# Side chains at the interface of a minibinder and a Halomonas CAP domain

The target was a CAP domain-containing protein from Halomonas.

Target sequence: MLEATADMHASDMANNDYVSHTDANGAGIEQRANQHGYTWQAVGENIAAGHTSVAAVVNGWLESPGHCRNMMNGTFTEMGMAKASNADSRYTTFWTQMLGNPR

Starting binder sequence: DEDEASFIIIIIIIIFILALRELYETPVSEDEIEEKYLKIFFELRRIMQELGVSPEKRAGFLRIFLKEVEILKKIYKKIKQ

Structure prediction before any mutation:
């Protein structure tokens, strides 16, 4: 469920050439998780663009204090991650990590 | 403390050795390598949190783990040649 949610958002960012937690239809993190049937107590999201490998993007998030705090947050017990590509976009690759604690 | 740090480093080394063995024995894609190690990354984070390792130290150990993942990917590319 979290991986599918991450894939939807990464694909939306790639297809519409933007980087934001708010998708092209105005949906936020919680709405996307709800749309994929994830029953959550807590959700979080890290996004990035332009990286060419998982190790690069995760390292970039670790170096960013806000993103690092998300990954280190002990409330989150589950995660899913996805990449989407669009050669016509500004950054080519788009990445989403969904973090969660199920109800 | 130093015993917890040593334990975590040993786990990271064991994971690296097991990953090398699996890479040699089983043909996998580069994406499968990364996906598998992302799961291990979060398990390591969880273990360190349960042991009381501070967020800063957890991030430091996870950076070491990510360097191992990059090494594994380089070895994979050489084997594919």
């Amino acid at each position: 469920m979290l991986e599918a949610t991450a894939d939807m958002h990464a694909s939306d960012m790639a297809n519409n050439d933007y980087v934001s937690h708010t998708d092209a239809n105005g949906a936020g993190i919680e709405q996307r998780a709800n749309q994929h049937g994830y029953t959550w107590q807590a959700v979080g999201e890290n996004i990035a663009a332009g990286h060419t490998s998982v190790a690069a993007v995760v390292n970039g998030w670790l170096e960013s204090p806000g993103h690092c705090r998300n990954m280190m947050n002990g409330t989150f017990t589950e995660m899913g991650m996805a990449k989407a590509s669009n050669a016509d976009s500004r950054y080519t690759t788009f990445w989403t990590q969904m973090l969660g604690n199920p109800r | 403390d130093e015993d917890e740090a040593s334990f975590i480093i040993i786990i990271i080394i064991i994971i690296f050795i097991l990953a090398l063995r699996e890479l040699y024995e089983t043909p996998v894609s580069e994406d499968e390598i990364e996906e598998k190690y992302l799961k291990i990354f979060f398990e390591l984070r969880r273990i360190m949190q349960e042991l009381g390792v501070s967020p800063e130290k957890r991030a430091g150990f996870l950076r070491i783990f990510l360097k191992e993942v990059e090494i594994l990917k380089k070895i994979y590319k050489k084997i594919k040649q």

No binding measurements entered this account, and every structure and effect in it is a computed prediction.

## The faces of binder helices 2 and 3

The first variant combined R58T and L66T, a probable improvement in binding. Both lay in binder helix 3. R58 had hydrogen-bonded to the backbone of target M72, whereas T58 rested against that residue, and T66 touched target A55 in place of V58 and N59. Binder Y37 gained contact with target V54 and V58, and binder Q49 bonded to the M72 backbone. The shorter side chains may have let helix 2 settle closer. This variant became the reference.

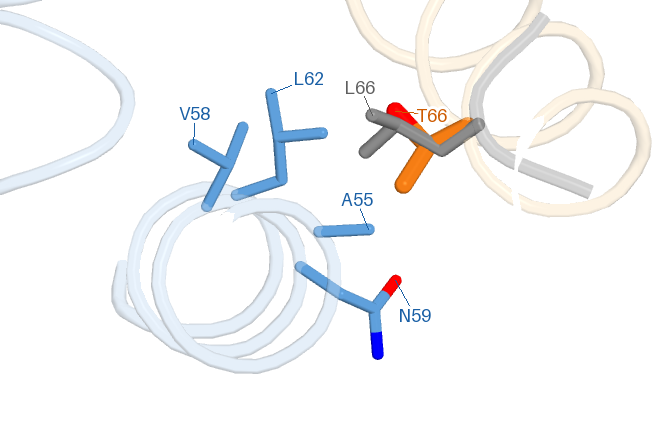
L66T near target A55, V58, N59 and L62, with the old side chain gray, the new one orange and target residues blue. Only one of the repeated predictions is pictured each time, with dashes for its possible hydrogen bonds; the description keeps to bonds found in a majority of the models.

F42I, in helix 2, seemed inconsequential for predicted binding. F42 had lain against target M79, while isoleucine only grazed target F76, T77 and E78. Binder F41 picked up the M79 contact, perhaps compensating, although binder E34 lost its hydrogen bond to target V54. The reference was retained.

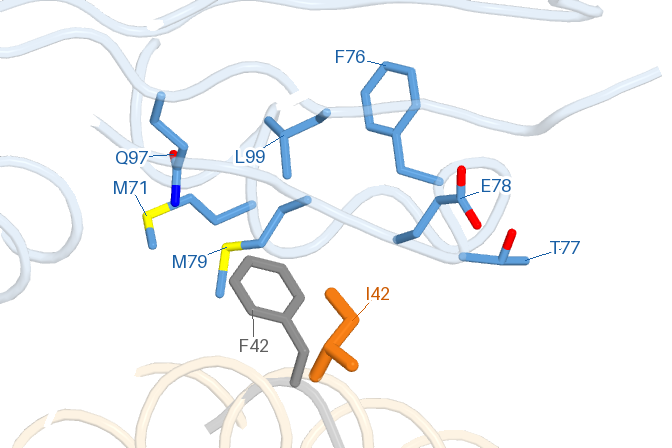
F42I with target M71, F76, T77, E78, M79 and L99.

With F42M and R45D installed, the binder was predicted to be far inferior, and it could not be placed reliably on the target. In the reference, R45 reached from helix 2 to the backbone of target M71, N73 and F76. A short, negative aspartate cannot donate such hydrogen bonds, a plausible cause, although the change to F42 beside target M79 was not tested separately.

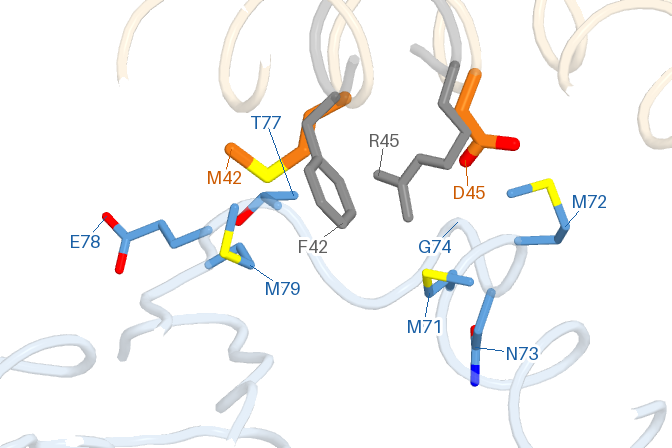
F42M and R45D, laid onto the earlier design's pose, near target M71 to G74 and T77 to M79.

Y37W amounted to a predicted setback. In helix 2, tryptophan kept the tyrosine's contacts with target V54 and V58 and added A55, while binder E34 lost its bond to the V54 backbone. That loss had been tolerated with F42I, so the contacts did not fully explain the result. The larger ring may simply have fitted less well.

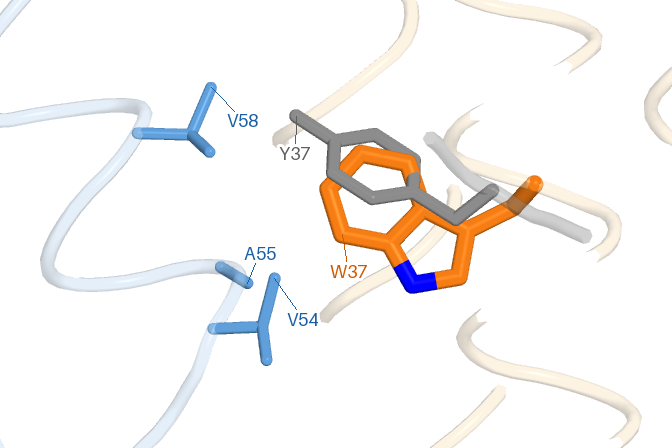
Y37W beside target V54, A55 and V58.

## Around target V54, L62 and M72

The variant carrying T58L and R63Q was probably a looser binder than the reference. Leucine still touched target M72, and glutamine stayed against target L62 without the arginine's hydrogen bond to its backbone. Binder R45 lost its close contact with M72, while binder E70 gained a bond to target S53. Neither helix 3 mutation could be blamed individually.

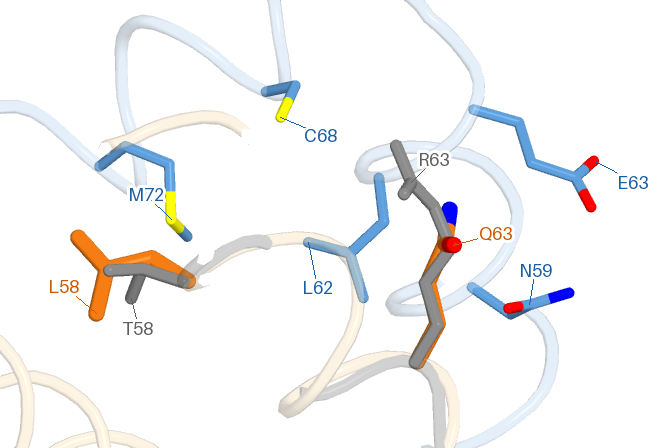
R63Q and T58L near target N59, L62, E63, C68 and M72.

E34K together with L62A brought a probable severe impairment, leaving no dependable model of the complex. Binder E34 had bonded to the backbone of target V54, and binder L62 had leaned on target M72. The pair reversed a charge in helix 2 and removed hydrophobic surface from helix 3, and either could have mattered.

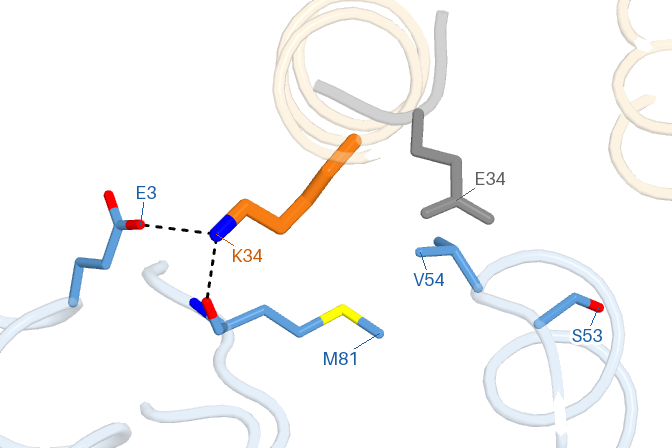
E34K near target E3, S53, V54 and M81.

F41D and A59L appeared highly unfavorable to predicted binding, and the binder's position became uncertain. F41, in helix 2, had covered target V58, L62 and M71, a nonpolar patch where burying a carboxylate would be costly. A59, in helix 3, had sat against target M72, where leucine may have lacked room.

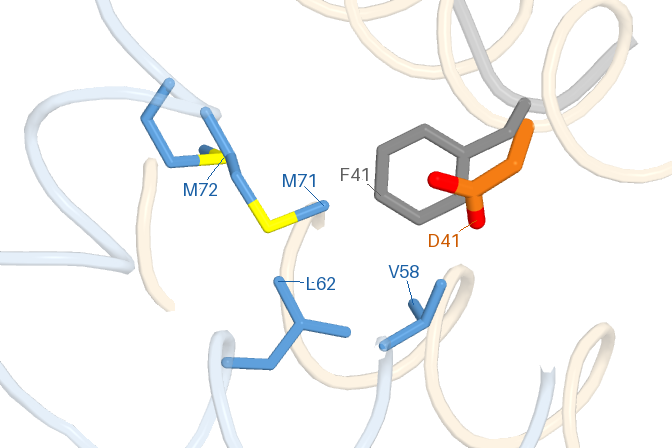
F41D facing target V58, L62, M71 and M72.

With E34N and F41V in place, the binder was expected to be roughly equivalent, and the reference was kept. Asparagine touched target V54 without the hydrogen bond, and valine merely brushed target M71. Binder A59 and L62 left target M72, and binder R45 lost its bond to M71, but binder P55 met M72 and binder L62 met target L62. This rearrangement may have offset the losses, suggesting that neither E34 nor the F41 ring was indispensable.

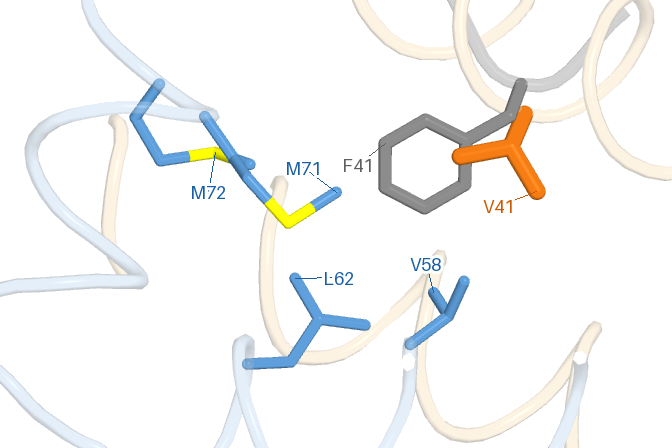
F41V facing target V58, L62, M71 and M72.

R63L with E70K added up to a large predicted setback, with no trustworthy bound arrangement. In the reference, R63 bonded to the backbone of target L62 and E70 touched target A55. Losing a polar side chain at one helix 3 site and reversing the charge at the other were both possible causes.

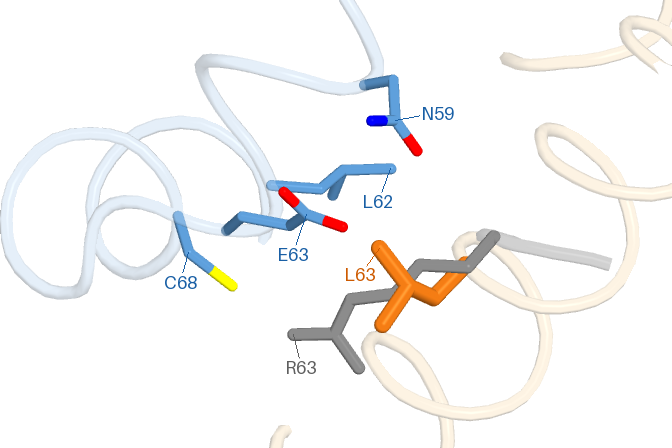
R63L near target N59, L62, E63 and C68.

## The rim near target M72 and A55

The Q49N variant was probably indistinguishable from the reference in binding and was not adopted. Shortening this helix 2 side chain by a methylene removed its hydrogen bond to the backbone of target M72 and left only a glancing contact with target G74. The bond apparently contributed little, perhaps because water could replace it.

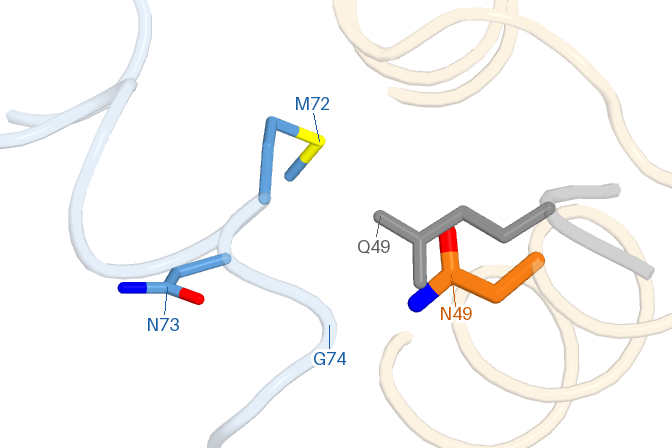
Q49N beside target M72, N73 and G74.

A59R with T66W meant a probable severe impairment, and no convincing complex emerged. Both mutations put large side chains where small ones in helix 3 had met the target, A59 at M72 and T66 at A55. Crowding was a reasonable inference, though its source could not be located.

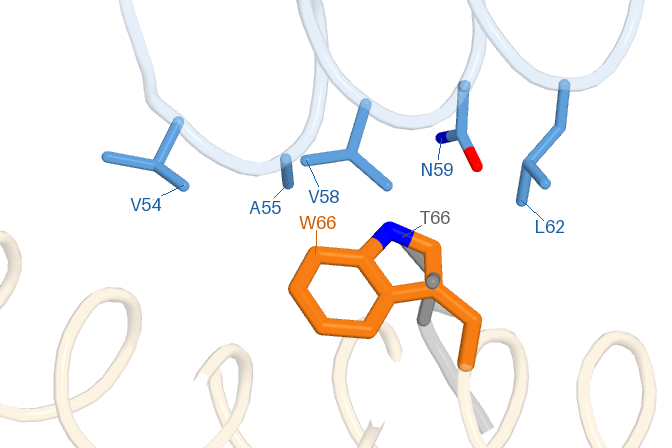
T66W near target V54, A55, V58, N59 and L62.

A59F and E70F likewise seemed very unfavorable to predicted binding, with the docking left unresolved. Aromatic rings replaced the alanine against target M72 and the glutamate against target A55. Each enlargement of binder A59 had now accompanied a large decline, consistent with limited space, but always alongside another mutation.

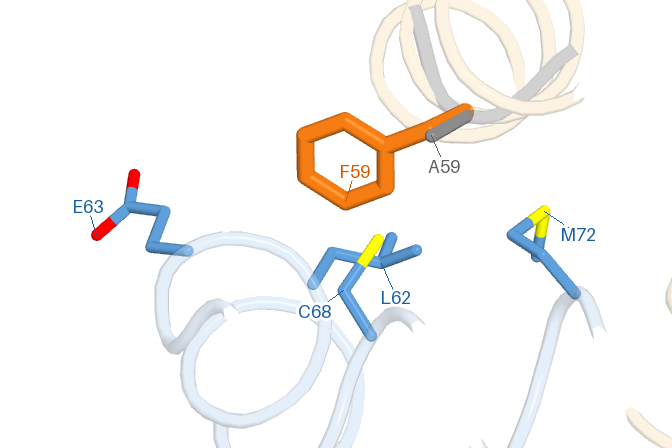
A59F, laid onto the earlier design's pose, near target L62, E63, C68 and M72.

With Y37M and P55Y installed, the binder was modelled as inferior. Methionine kept target V54 but lost V58. In helix 3, tyrosine spread over target C68, R69 and M72, where proline had only skimmed M72. Binder E70 bonded to target S53, but binder R45 lost its bond to target M71, and binder E35 approached the like-charged target E3. The added surface may have come at the cost of a poorer overall fit.

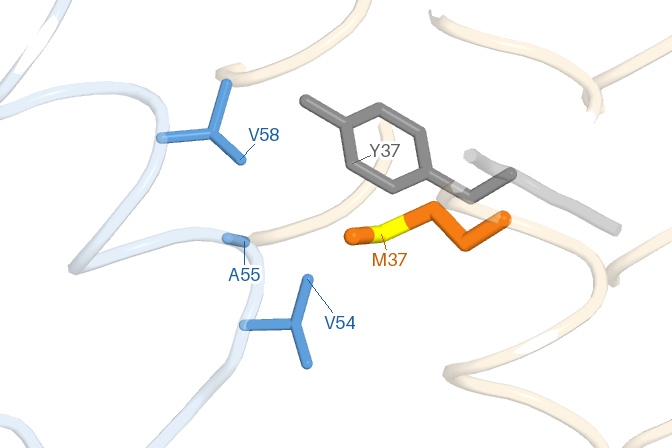
Y37M beside target V54, A55 and V58.

## The target's strands and acidic side chains

F42W with E70M amounted to a large predicted improvement. Where phenylalanine had contacted only target M79, tryptophan lay across F76, T77, E78, M79 and L99 and hydrogen-bonded to the T77 backbone. Its indole offers both a broad surface and an NH donor, which phenylalanine, isoleucine and methionine cannot combine. M70 extended the old contact with target A55 to A56 and N59. Binder L62 also met target L62, and binder R63 formed a salt bridge with target E63. The credit could not be divided, and both mutations entered the reference.

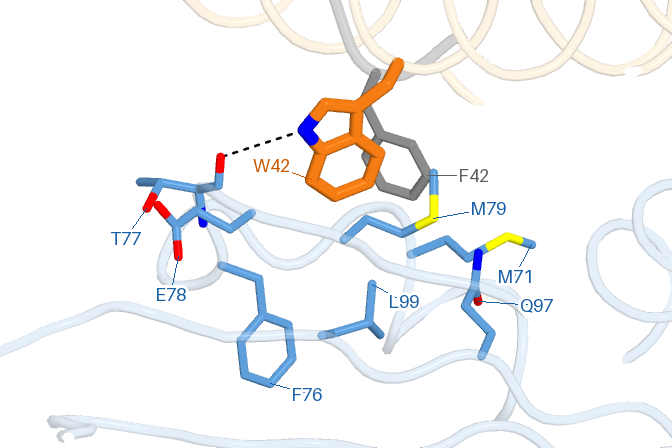
F42W with target M71, F76, T77, E78, M79 and L99.

The E35R variant was probably a tighter binder than this new reference. The helix 2 glutamate had made no steady contact, though it had lain near target E3 in the starting design. Arginine formed a salt bridge with E3, which presumably outweighed the loss of the bridge between binder R63 and target E63. E35R was carried forward.

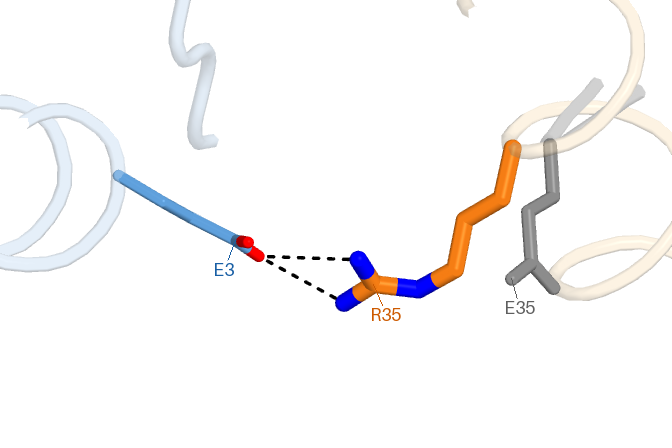
E35R beside target E3.

E34P with R45H was a probable severe impairment, and the binder no longer took up a credible position. Proline could distort helix 2 and could not reproduce the glutamate's bond to target V54. Histidine was probably too short to span the backbone of target M71, N73 and F76. Since an earlier variant had tolerated replacing E34, suspicion fell on the proline itself or on the loss of R45.

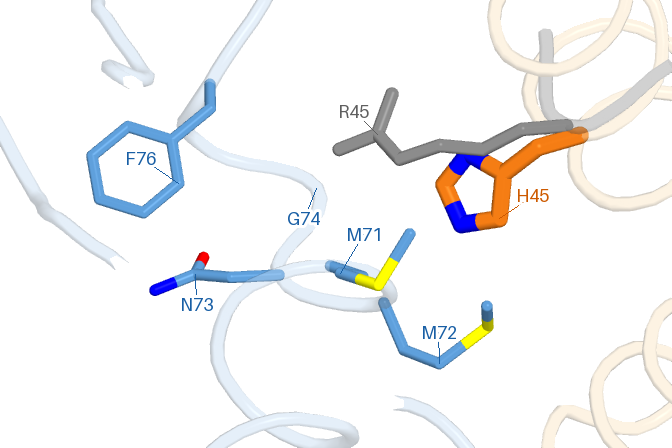
R45H near target M71, M72, N73, G74 and F76.

A5E and R63K seemed inconsequential for predicted binding and were not retained. Binder position 5, in helix 1, had no steady target contact as either residue. K63 remained against target L62 without the backbone hydrogen bond, suggesting that this bond was dispensable, at least with a long, positive side chain in place.

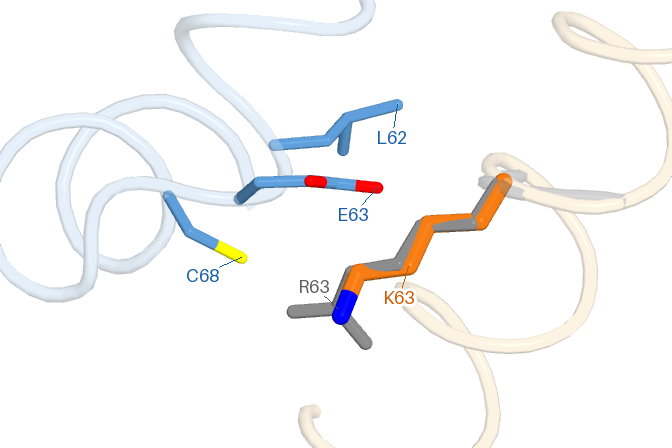
R63K near target L62, E63 and C68.

With L23M and R63K installed, the binder was again expected to be equivalent, and the reference stood. Binder position 23, also in helix 1, stayed clear of the target. This time K63 touched target L62 and formed a salt bridge with target E63, without evident benefit.

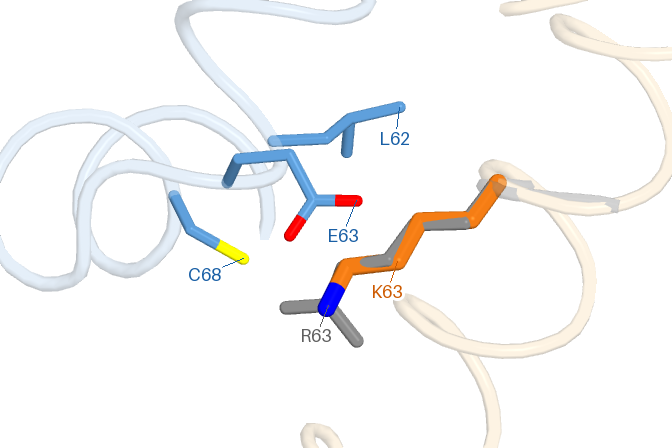
R63K with target L62, E63 and C68.

The best design overall therefore carried E35R, F42W, R58T, L66T and E70M. It had a confidently modelled interface and was predicted to bind far better than the starting design.

Final binder sequence: DEDEASFIIIIIIIIFILALRELYETPVSEDEIERKYLKIFWELRRIMQELGVSPEKTAGFLRIFTKEVMILKKIYKKIKQ

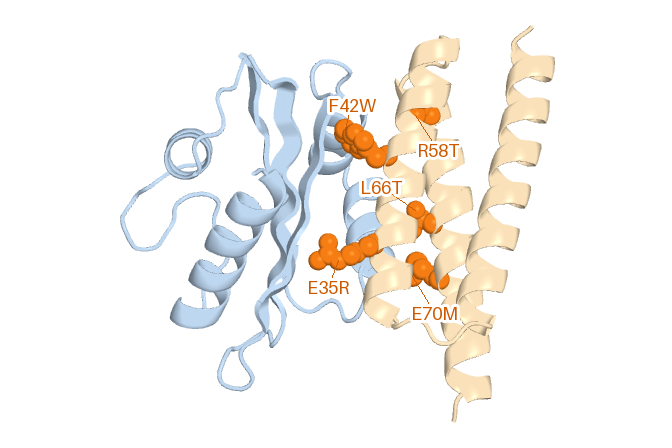
The final complex, with the target pale blue, the binder pale orange and side chains differing from the start as orange spheres.

## What the target asked of a binder

The predictions favored a largely hydrophobic interface built from helices 2 and 3. In helix 2, Y37 suited target V54, A55 and V58, with tyrosine preferred to tryptophan. Binder L38 covered target V54, M79 and M81, though it was never varied. Binder F41 faced target V58, L62 and M71, where a smaller nonpolar residue was tolerated in one pairing. Tryptophan at binder position 42 spanned the target's strands and, together with methionine at 70 beside target A55, A56 and N59, gave the largest predicted gain.

Among polar contacts, the predictions favored arginine at binder position 35, opposite target E3, and at 45, reaching the backbone of target M71, N73 and F76. The hydrogen bonds from binder E34, Q49 and R63 appeared more expendable, and lysine served about as well as arginine at 63. Helix 3 fared best with small residues at 58 and 59 against target M72 and at 66 against target A55, with binder L62 retained between them.

The predictions argued against bulk at binder position 59 or 66, an acid at 41, shortening R45 or L62, and proline or lysine at 34. They also disfavored R63L combined with E70K. All of these warnings came from paired mutations, so they applied more firmly to the combinations than to any single residue.